# Editing a minibinder against zonular occludens toxin

The target is zonular occludens toxin (Zot) from Eubacteriales.

Target sequence: MITLYSGTPGSGKSLHLAEKLYYRVKNYNGVVIGNFTFNTNLIKGRHKGKYLSIDNDRLTPKRLEKFSRDFRNHYYKGKPLPEGKFLLVIDECQIMFNSREWQMSGRSEWLTFFTQHRKLGFDIILISQFDRMIDRQIRSLIEYELIHRKVNNYGAAGKVLGLLSGGSLFVSVKMWYPMKERLGAEFFIGKKKYFNMYDTYKMFETAKG

Starting binder: MKRKEIYLKLKKNGKPMYVKLTIYSDDDGDFLLVVEPENSDGDDGDDIIDDLSFLAIAVFSYLKNGDSSLLKEFFKLFR

Predicted structure:
């Protein structure tokens, strides 16, 4: 499954992602691979999963294919991997997949990886402000888009109701991307525990302190 | 997380609106609310997201504060 998380700054998409990753690492015996640091030591109690960080310049289809093959051979004795054993998360994915520059490097290998991701054991989350920032051929492979918005921007009723929530309330609208069909909405309140799991926030806190 | 599902038969301006409400909760008192419109026969414009946001805030006010006043106002409009 390939899912896009979209939204402007302050939309809550990073908080929503951090919450999803928290519970995935806690409850699922799989591997999450992301291009950002995610501090799993902050997960209280035992956790079944692992998180691996990789920089953009090292994040390649060849490395992901090798990881999947080596994992399959070592832990599954060459037997097929379960679908979604791995979760690949690419934050600011337009840096890698913008339509202007992407024609010059590794495009064919990335498209092959994205079309075969299920057989390799990967589910994929792409993160960008807007879907249009992503190359058209990658967009054609997206199944769902989660559009993130802060609720306080929904008119006068939203203003009154936002005050009663005691802070920021966010919504993630799930779209079936090929047909742009609205499937539902997920509502959540921002929580510092999920926010603190992002390394970018923790790295800035360390610099302050 | 604990999970509860609630199915709502609502009505807005004489038009039926069916909503599935899923509440996830953990031991820390935190909530996640998933709201899914079921079989909307009409236009799925921005108004449905505003209506679902009202419901979500009303449910959060009840779950976090024990305050049912917003749920009462919501059901007056969507009875």
């Amino acid at each position: 499954m390939i899912t896009l998380y979209s939204g402007t700054p302050g939309s809550g998409k990073s908080l929503h992602l951090a919450e999803k990753l928290y519970y995935r690492v806690k409850n699922y015996n799989g591997v999450v691979i992301g291009n950002f640091t995610f501090n799993t030591n902050l997960i209280k109690g035992r956790h079944k999963g692992k998180y691996l960080s990789i920089d953009n310049d090292r994040l390649t289809p060849k490395r992901l294919e090798k990881f999947s093959r080596d994992f399959r051979n070592h832990y599954y004795k060459g037997k097929p991997l379960p679908e979604g054993k791995f979760l690949l998360v690419i934050d600011e994915c337009q840096i890698m997949f913008n339509s202007r520059e992407w024609q010059m490097s590794g495009r064919s290998e990335w498209l092959t990886f994205f079309t075969q991701h299920r057989k390799l054991g990967f589910d994929i989350i792409l993160i960008s402000q807007f879907d249009r920032m992503i190359d058209r051929q990658i967009r054609s492979l997206i199944e769902y888009e989660l559009i993130h918005r802060k609720v306080n921007n929904y008119g006068a009723a939203g203003k009154v109701l936002g005050l009663l929530s005691g802070g920021s309330l966010f919504v993630s609208v799930k779209m079936w991307y090929p047909m742009k069909e609205r499937l539902g909405a997920e509502f959540f309140i921002g929580k510092k525990k999920y926010f603190n799991m992002y390394d970018t926030y923790k790295m800035f806190e360390t610099a302050k302190g | 997380m604990k999970r509860k599902e609630i199915y709502l038969k609502l009505k807005k301006n004489g038009k039926p609106m069916y909503v599935k409400l899923t509440i996830y909760s953990d031991d820390d008192g935190d909530f996640l609310l998933v709201v899914e419109p079921e079989n909307s026969d009409g236009d799925d414009g921005d108004d449905i997201i505003d209506d679902l946001s009202f419901l979500a805030i009303a449910v959060f006010s009840y779950l976090k504060n024990g305050d049912s006043s917003l749920l009462k106002e919501f059901f007056k409009l969507f009875r």

Every structure and binding outcome here is computed rather than measured.

## Mutant 1

What is the expected affinity change for E36M + S53D + L70F?

Prediction: A large decrease, with no reliable pose. In the starting binder, strand residue Glu36 is peripheral, while helix residues Ser53 and Leu70 rest against target Phe187 and Leu161. Charged aspartate beside an aromatic ring may be costly, though the edits cannot be separated. The starting binder remains the parent.

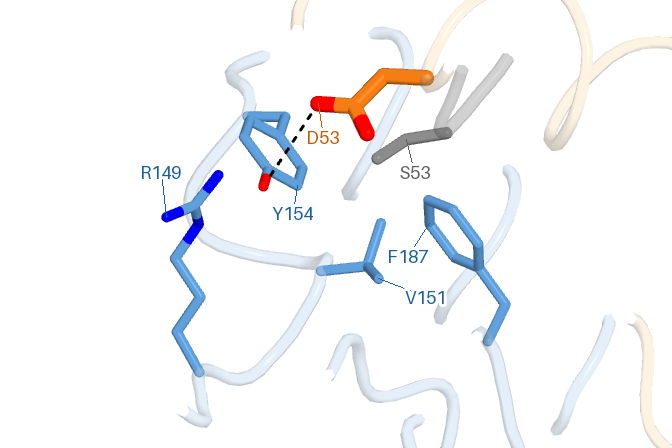
S53D near target Tyr154 and Phe187, with the old side chain gray, the new one orange and target residues blue. In every panel, a dashed line is a polar contact in that particular model; the discussion ignores those that don't recur across predictions.

## Mutant 2

Would dropping L32K + N65Q from the panel mean missing a better binder?

Prediction: Yes, it binds better. On the binder's third strand, Leu32 only packs against target Glu186. Lysine keeps that contact, reaches Phe188 and forms salt bridges with Glu19 and Glu186, so positive charge seems to suit this patch. On the first helix, Gln65 hydrogen-bonds to the backbone of target Leu163, where shorter asparagine only grazes Leu164. Either edit could contribute, and this mutant becomes the parent.

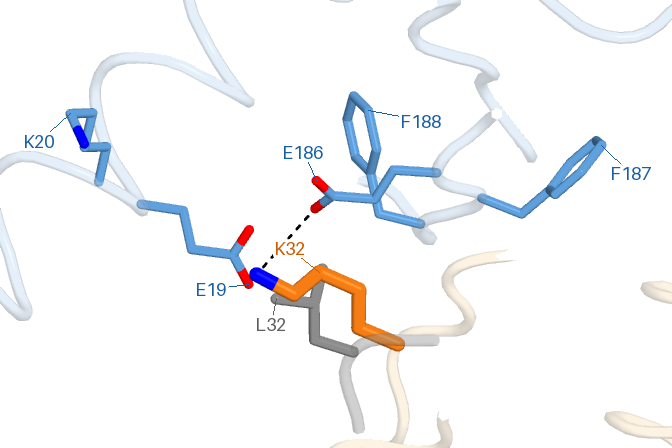
L32K with target Glu19, Glu186 and Phe188.

## Mutant 3

Is it correct to say that M1L + A56S outperforms the parent?

Prediction: No, it underperforms. The binder's first residue still meets target Tyr23, and helix position 56 still meets Phe187, but binder Gln65 loses its hydrogen bond. Serine's hydroxyl may suit the aromatic surface less well than alanine's methyl group. The parent stays.

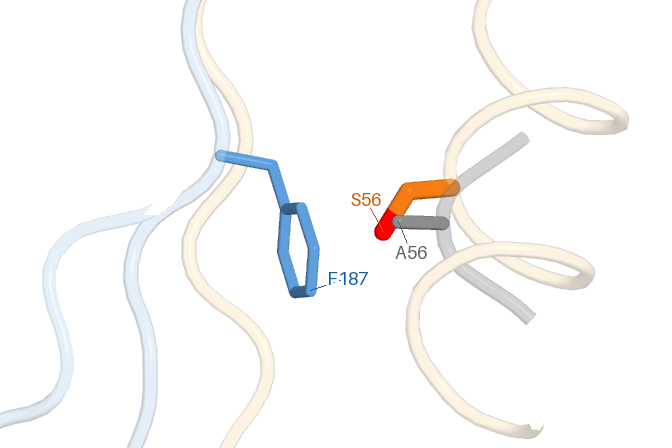
A56S beside target Phe187.

## Mutant 4

Had the binder carried D30Y + A56V, would it hold the target more firmly?

Prediction: No, less firmly. Tyrosine at strand position 30 trades a salt bridge with target Lys191 for a hydrogen bond to Glu19. Binder Val56 still touches target Phe187, but neighbouring Phe60 loses target Phe187 and Leu164, perhaps because branched valine crowds the helix away. Neither edit is kept.

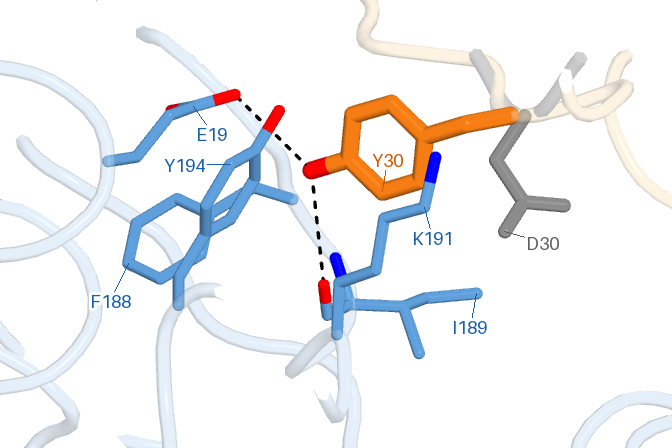
D30Y with target Glu19 and Lys191.

## Mutant 5

Is binding diminished in D30F + P37A + L70F?

Prediction: No, it is about the same. Binder Phe30 gives up the bridge to target Lys191, but adjacent Phe31 gains backbone pairing with target Ile189, possibly compensating. Binder position 37 is marginal before and after, and Phe70 meets target Val160 as leucine does. L70F alone therefore seems an unlikely cause of the first mutant's collapse. The parent is unchanged.

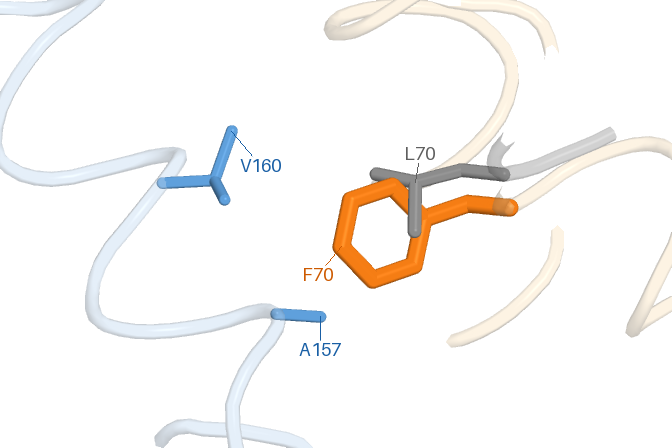
L70F near target Ala157 and Val160.

## Mutant 6

Would L33F + K64F disrupt binding?

Prediction: Yes, severely, leaving no dependable pose. In the parent, Leu33 pairs its backbone with target Phe187, and helix residue Lys64 lies against target Leu164. A bulky ring might disturb either site, but the contacts cannot say which. Both edits are discarded.

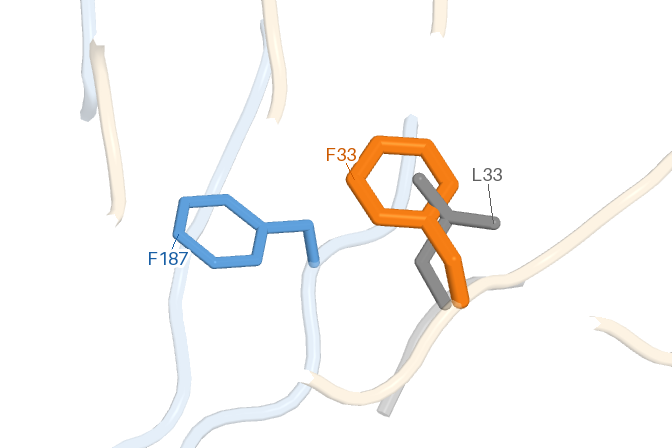
L33F beside target Phe187.

## Mutant 7

What is the expected affinity change for V35R + L70W?

Prediction: A steep decrease, without a convincing pose. The parent's Val35 pairs with the backbone of target Ala185 and packs against Phe187. Arginine would bring a long, charged chain to that nonpolar spot, and tryptophan at 70 may be too large beside target Val160. The parent stays.

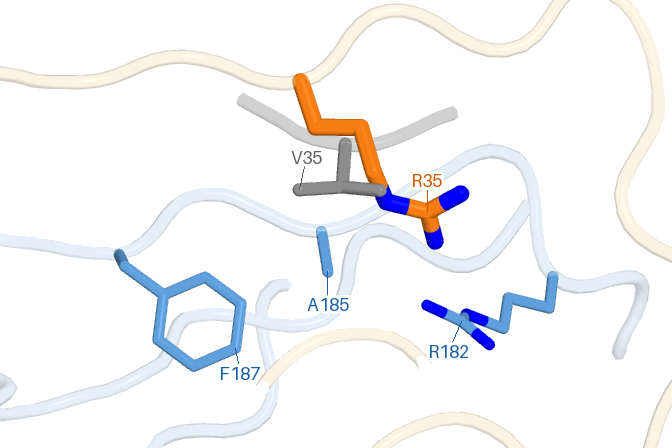
V35R with target Arg182, Ala185 and Phe187.

## Mutant 8

Would setting aside G42D + I48F + S68P mean missing a better binder?

Prediction: No, it binds about the same. Binder positions 42, in a loop, and 68, in the second helix, make no lasting target contact either way. Binder Phe48 lies against target Arg182 more fully than isoleucine does, with no evident net benefit. Nothing carries forward.

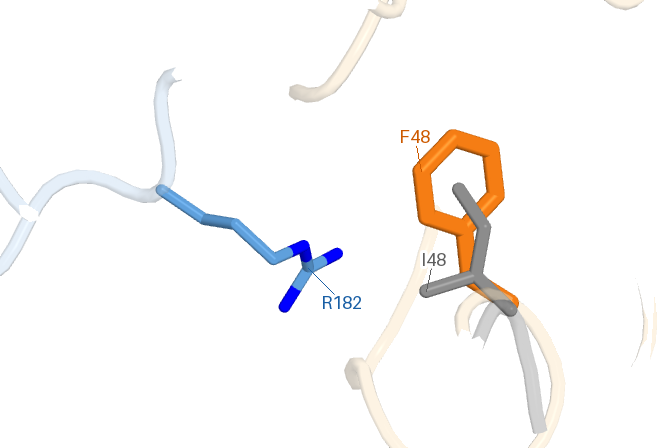
I48F beside target Arg182.

## Mutant 9

Is it correct to say that K64P + Q65M outperforms the parent?

Prediction: No, it falls far short, and no pose is trustworthy. In the parent, these helix residues contact target Leu164 and Leu163. Proline lacks the backbone hydrogen a helix needs, and methionine cannot reproduce glutamine's hydrogen bond, so both are plausible liabilities. The parent stays.

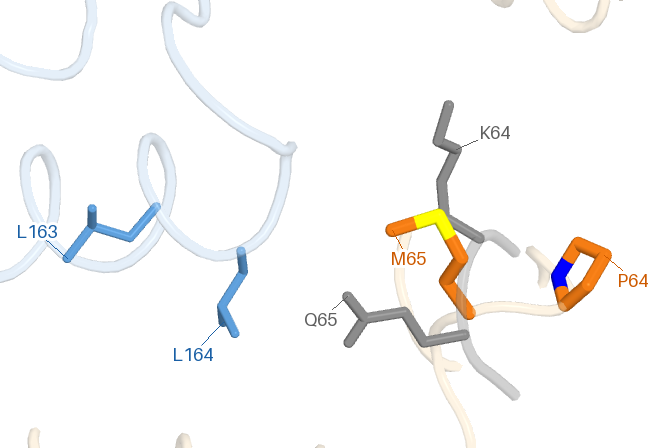
K64P + Q65M near target Leu163 and Leu164.

## Mutant 10

Had the binder carried L33V + K64L, would it hold on more firmly?

Prediction: No, less firmly. Binder Val33 preserves the backbone pairing with target Phe187. Binder Leu64, however, loses lysine's contact with target Leu164 and only brushes Ile189, while binder Phe60 also leaves Leu164. The visible losses lie along the helix. Neither edit is kept.

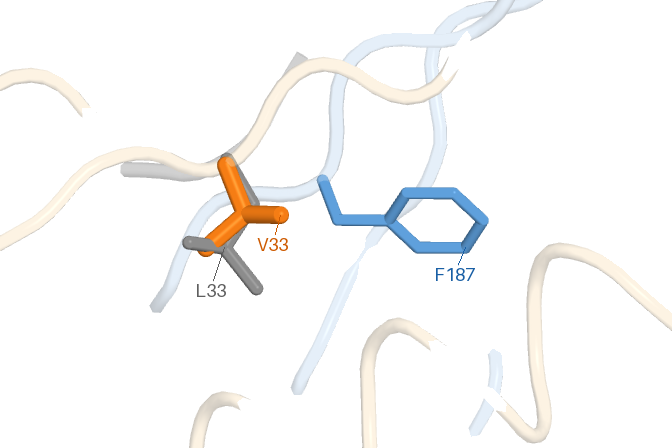
L33V beside target Phe187.

## Mutant 11

Is binding diminished in V35N + E36P + A56E?

Prediction: Yes, drastically, with no reliable pose. Binder Val35 and Ala56 both lie against target Phe187, and the edits substitute polar and charged groups there. Proline at 36 could also distort the pairing strand. Any of these may be responsible, and the parent stays.

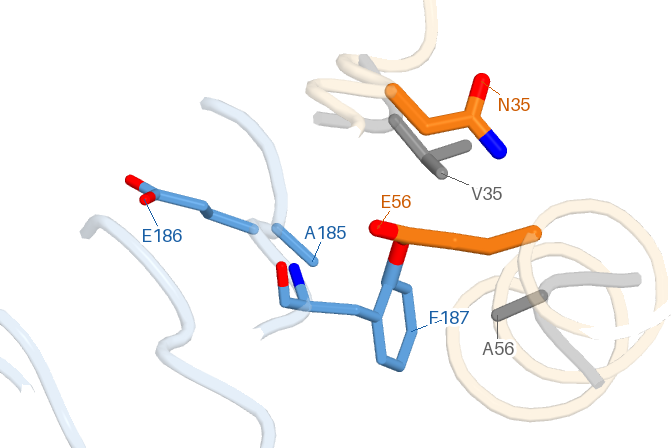
V35N and A56E with target Ala185, Glu186 and Phe187.

## Mutant 12

Would D28E + K32Y disrupt binding?

Prediction: Yes, binding weakens. Binder Tyr32 still touches target Glu186 but cannot form lysine's two salt bridges. In the binder's loop, Glu28 keeps aspartate's bridge to target Lys193 and loses the one to Lys191. Poorer charge pairing is a likely explanation. Both edits are discarded.

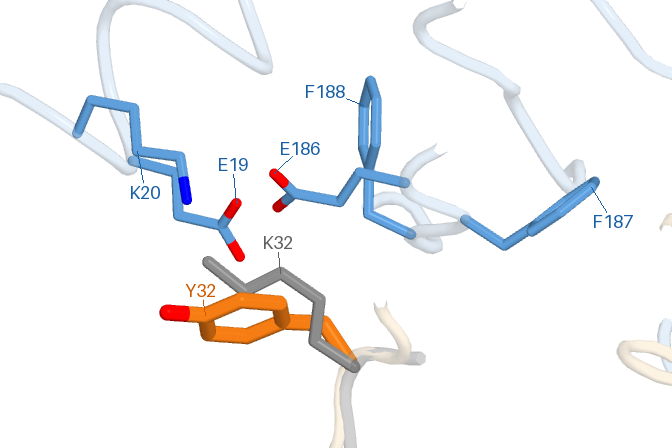
K32Y with target Glu19, Glu186 and Phe188.

## Mutant 13

What is the expected affinity change for D26E + I48M?

Prediction: A decrease. Like aspartate, glutamate at strand position 26 bridges to target Lys191 while sitting near like-charged Glu19. Binder Met48 only grazes target Arg182, as isoleucine does. Elsewhere, binder Asp28 and Asp30 each lose a salt bridge, so the longer acid may unsettle its neighbours. The parent stays.

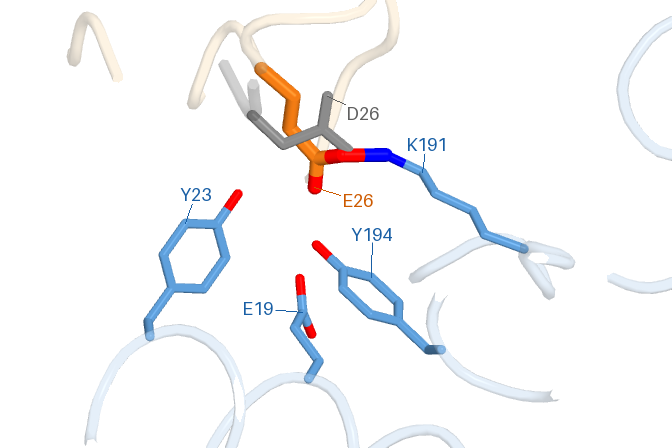
D26E with target Glu19, Tyr23 and Lys191.

## Mutant 14

Would dropping I49P + L70H mean missing a better binder?

Prediction: No, binding declines. Proline in the first helix loses isoleucine's contact with target Val173. Binder Ile48 takes over that contact, but Leu52 leaves target Phe187, suggesting a shifted helix. Binder His70 still meets target Val160, though with a more polar ring. Neither edit is kept.

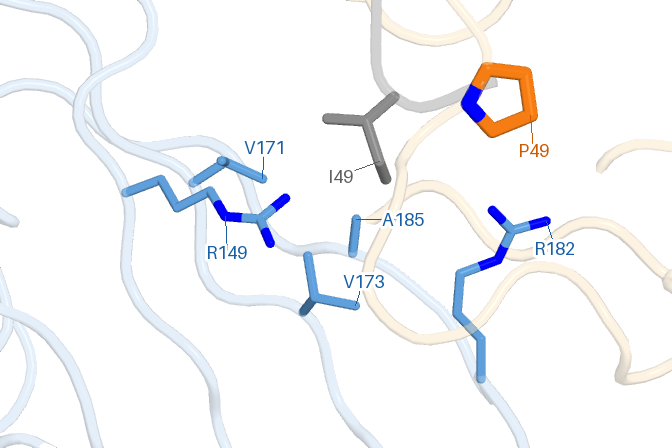
I49P with target Val173 and Arg182.

## Mutant 15

Is it correct to say that D27E + V35I outperforms the parent?

Prediction: Yes, it does. In the binder's loop, Asp27 contacts target Tyr23 and Lys26. Longer glutamate keeps the Lys26 salt bridge, adds one to Lys193 and hydrogen-bonds to Tyr22. Binder Ile35 retains valine's contacts with target Ala185 and Phe187 and may fill the space better. The pair gains despite losing contacts with target Leu164 and binder Gln65's hydrogen bond. It becomes the parent.

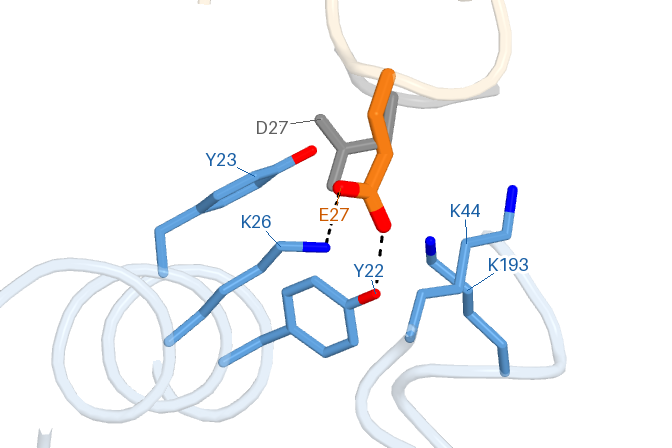
D27E with target Tyr22, Tyr23, Lys26 and Lys193.

## Mutant 16

Had the binder carried L33V + S53T, would it hold on more firmly?

Prediction: No, about as firmly. Binder Val33 keeps its backbone pairing, and Thr53 touches target Phe187 as serine does. This tolerance hints that K64L caused the tenth mutant's decline, although the parent and partner edit differ. Nothing carries forward.

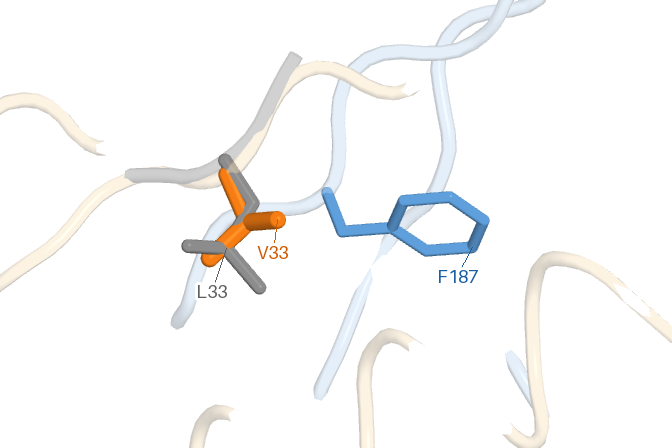
L33V next to target Phe187.

## Mutant 17

Is binding diminished in D26V + I48D + I49A?

Prediction: Yes, greatly. Binder Val26 exchanges a salt bridge with target Lys191 for contact with Tyr23. In the helix, the parent's Ile48 and Ile49 together cover target Arg182 and Val173, whereas aspartate and alanine make no lasting contact. Lost packing and lost charge pairing probably both matter. The parent stays.

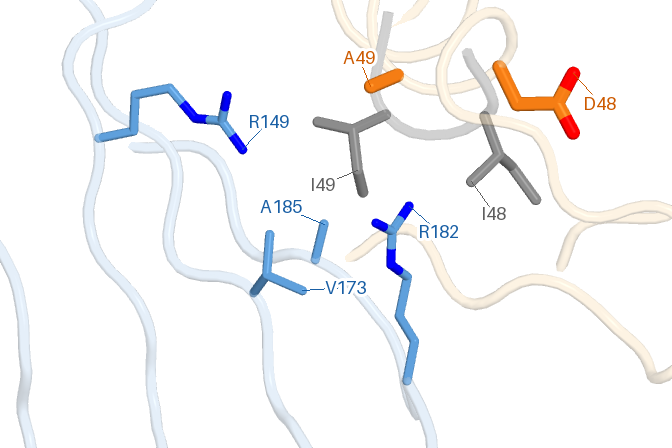
I48D and I49A near target Val173 and Arg182.

## Mutant 18

Would E38L + S40K + D47N disrupt binding?

Prediction: No, binding improves. Binder positions 38 and 40, in a loop, and 47, in the first helix, make little or no target contact before or after. The salt bridge to target Arg149 passes from binder Asp46 to Asp50. Reducing the negative charge of this acidic stretch might help, but the contacts do not explain the gain. All three edits are kept.

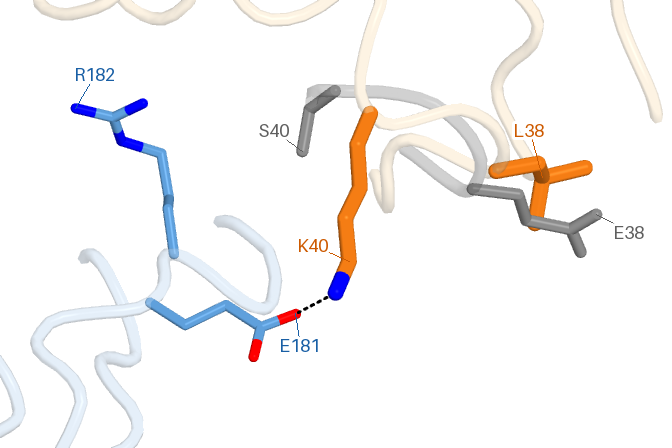
E38L and S40K near target Glu181 and Arg182.

## What this target wants

The best design is mutant 18, which combines D27E, L32K, V35I, E38L, S40K, D47N and N65Q. It has a confidently modelled interface and is predicted to bind far better than the starting binder.

Final binder: MKRKEIYLKLKKNGKPMYVKLTIYSDEDGDFKLVIEPLNKDGDDGDNIIDDLSFLAIAVFSYLKQGDSSLLKEFFKLFR

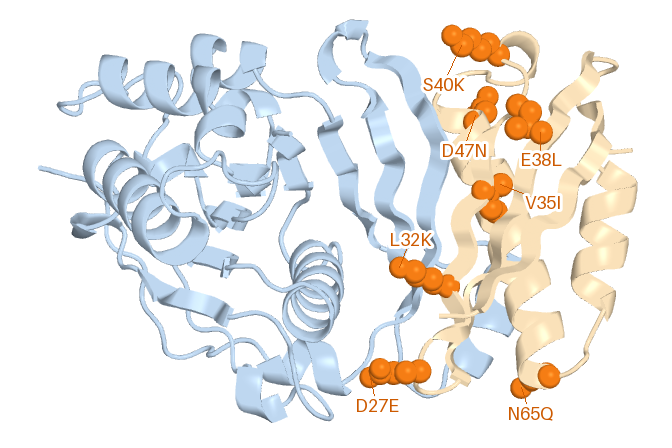
The final complex, with the target pale blue, the binder pale orange and side chains that differ from the start as orange spheres.

The predictions favor a binder strand paired through positions 33 and 35 with target Phe187 and Ala185, using aliphatic side chains at both. Binder Ile49, Leu52, Ile57, Phe60 and Leu70 cover the nonpolar surface of target Val160, Leu169, Val173, Phe187 and Ile189. Beside Phe187, they favor serine or threonine at binder position 53 and alanine at 56.

Around this core, the predictions favor complementary charge: binder Lys32 facing target Glu19 and Glu186, and acids at 26, 27 and 28 facing target Lys26, Lys191 and Lys193. The acid at 30 appears more replaceable.

Although the edits come in groups and blame is uncertain, the predictions favor avoiding charged or strongly polar groups at 35 and 56, an acid at 53, loss of nonpolar bulk at 49, and proline in the pairing strand or the first helix.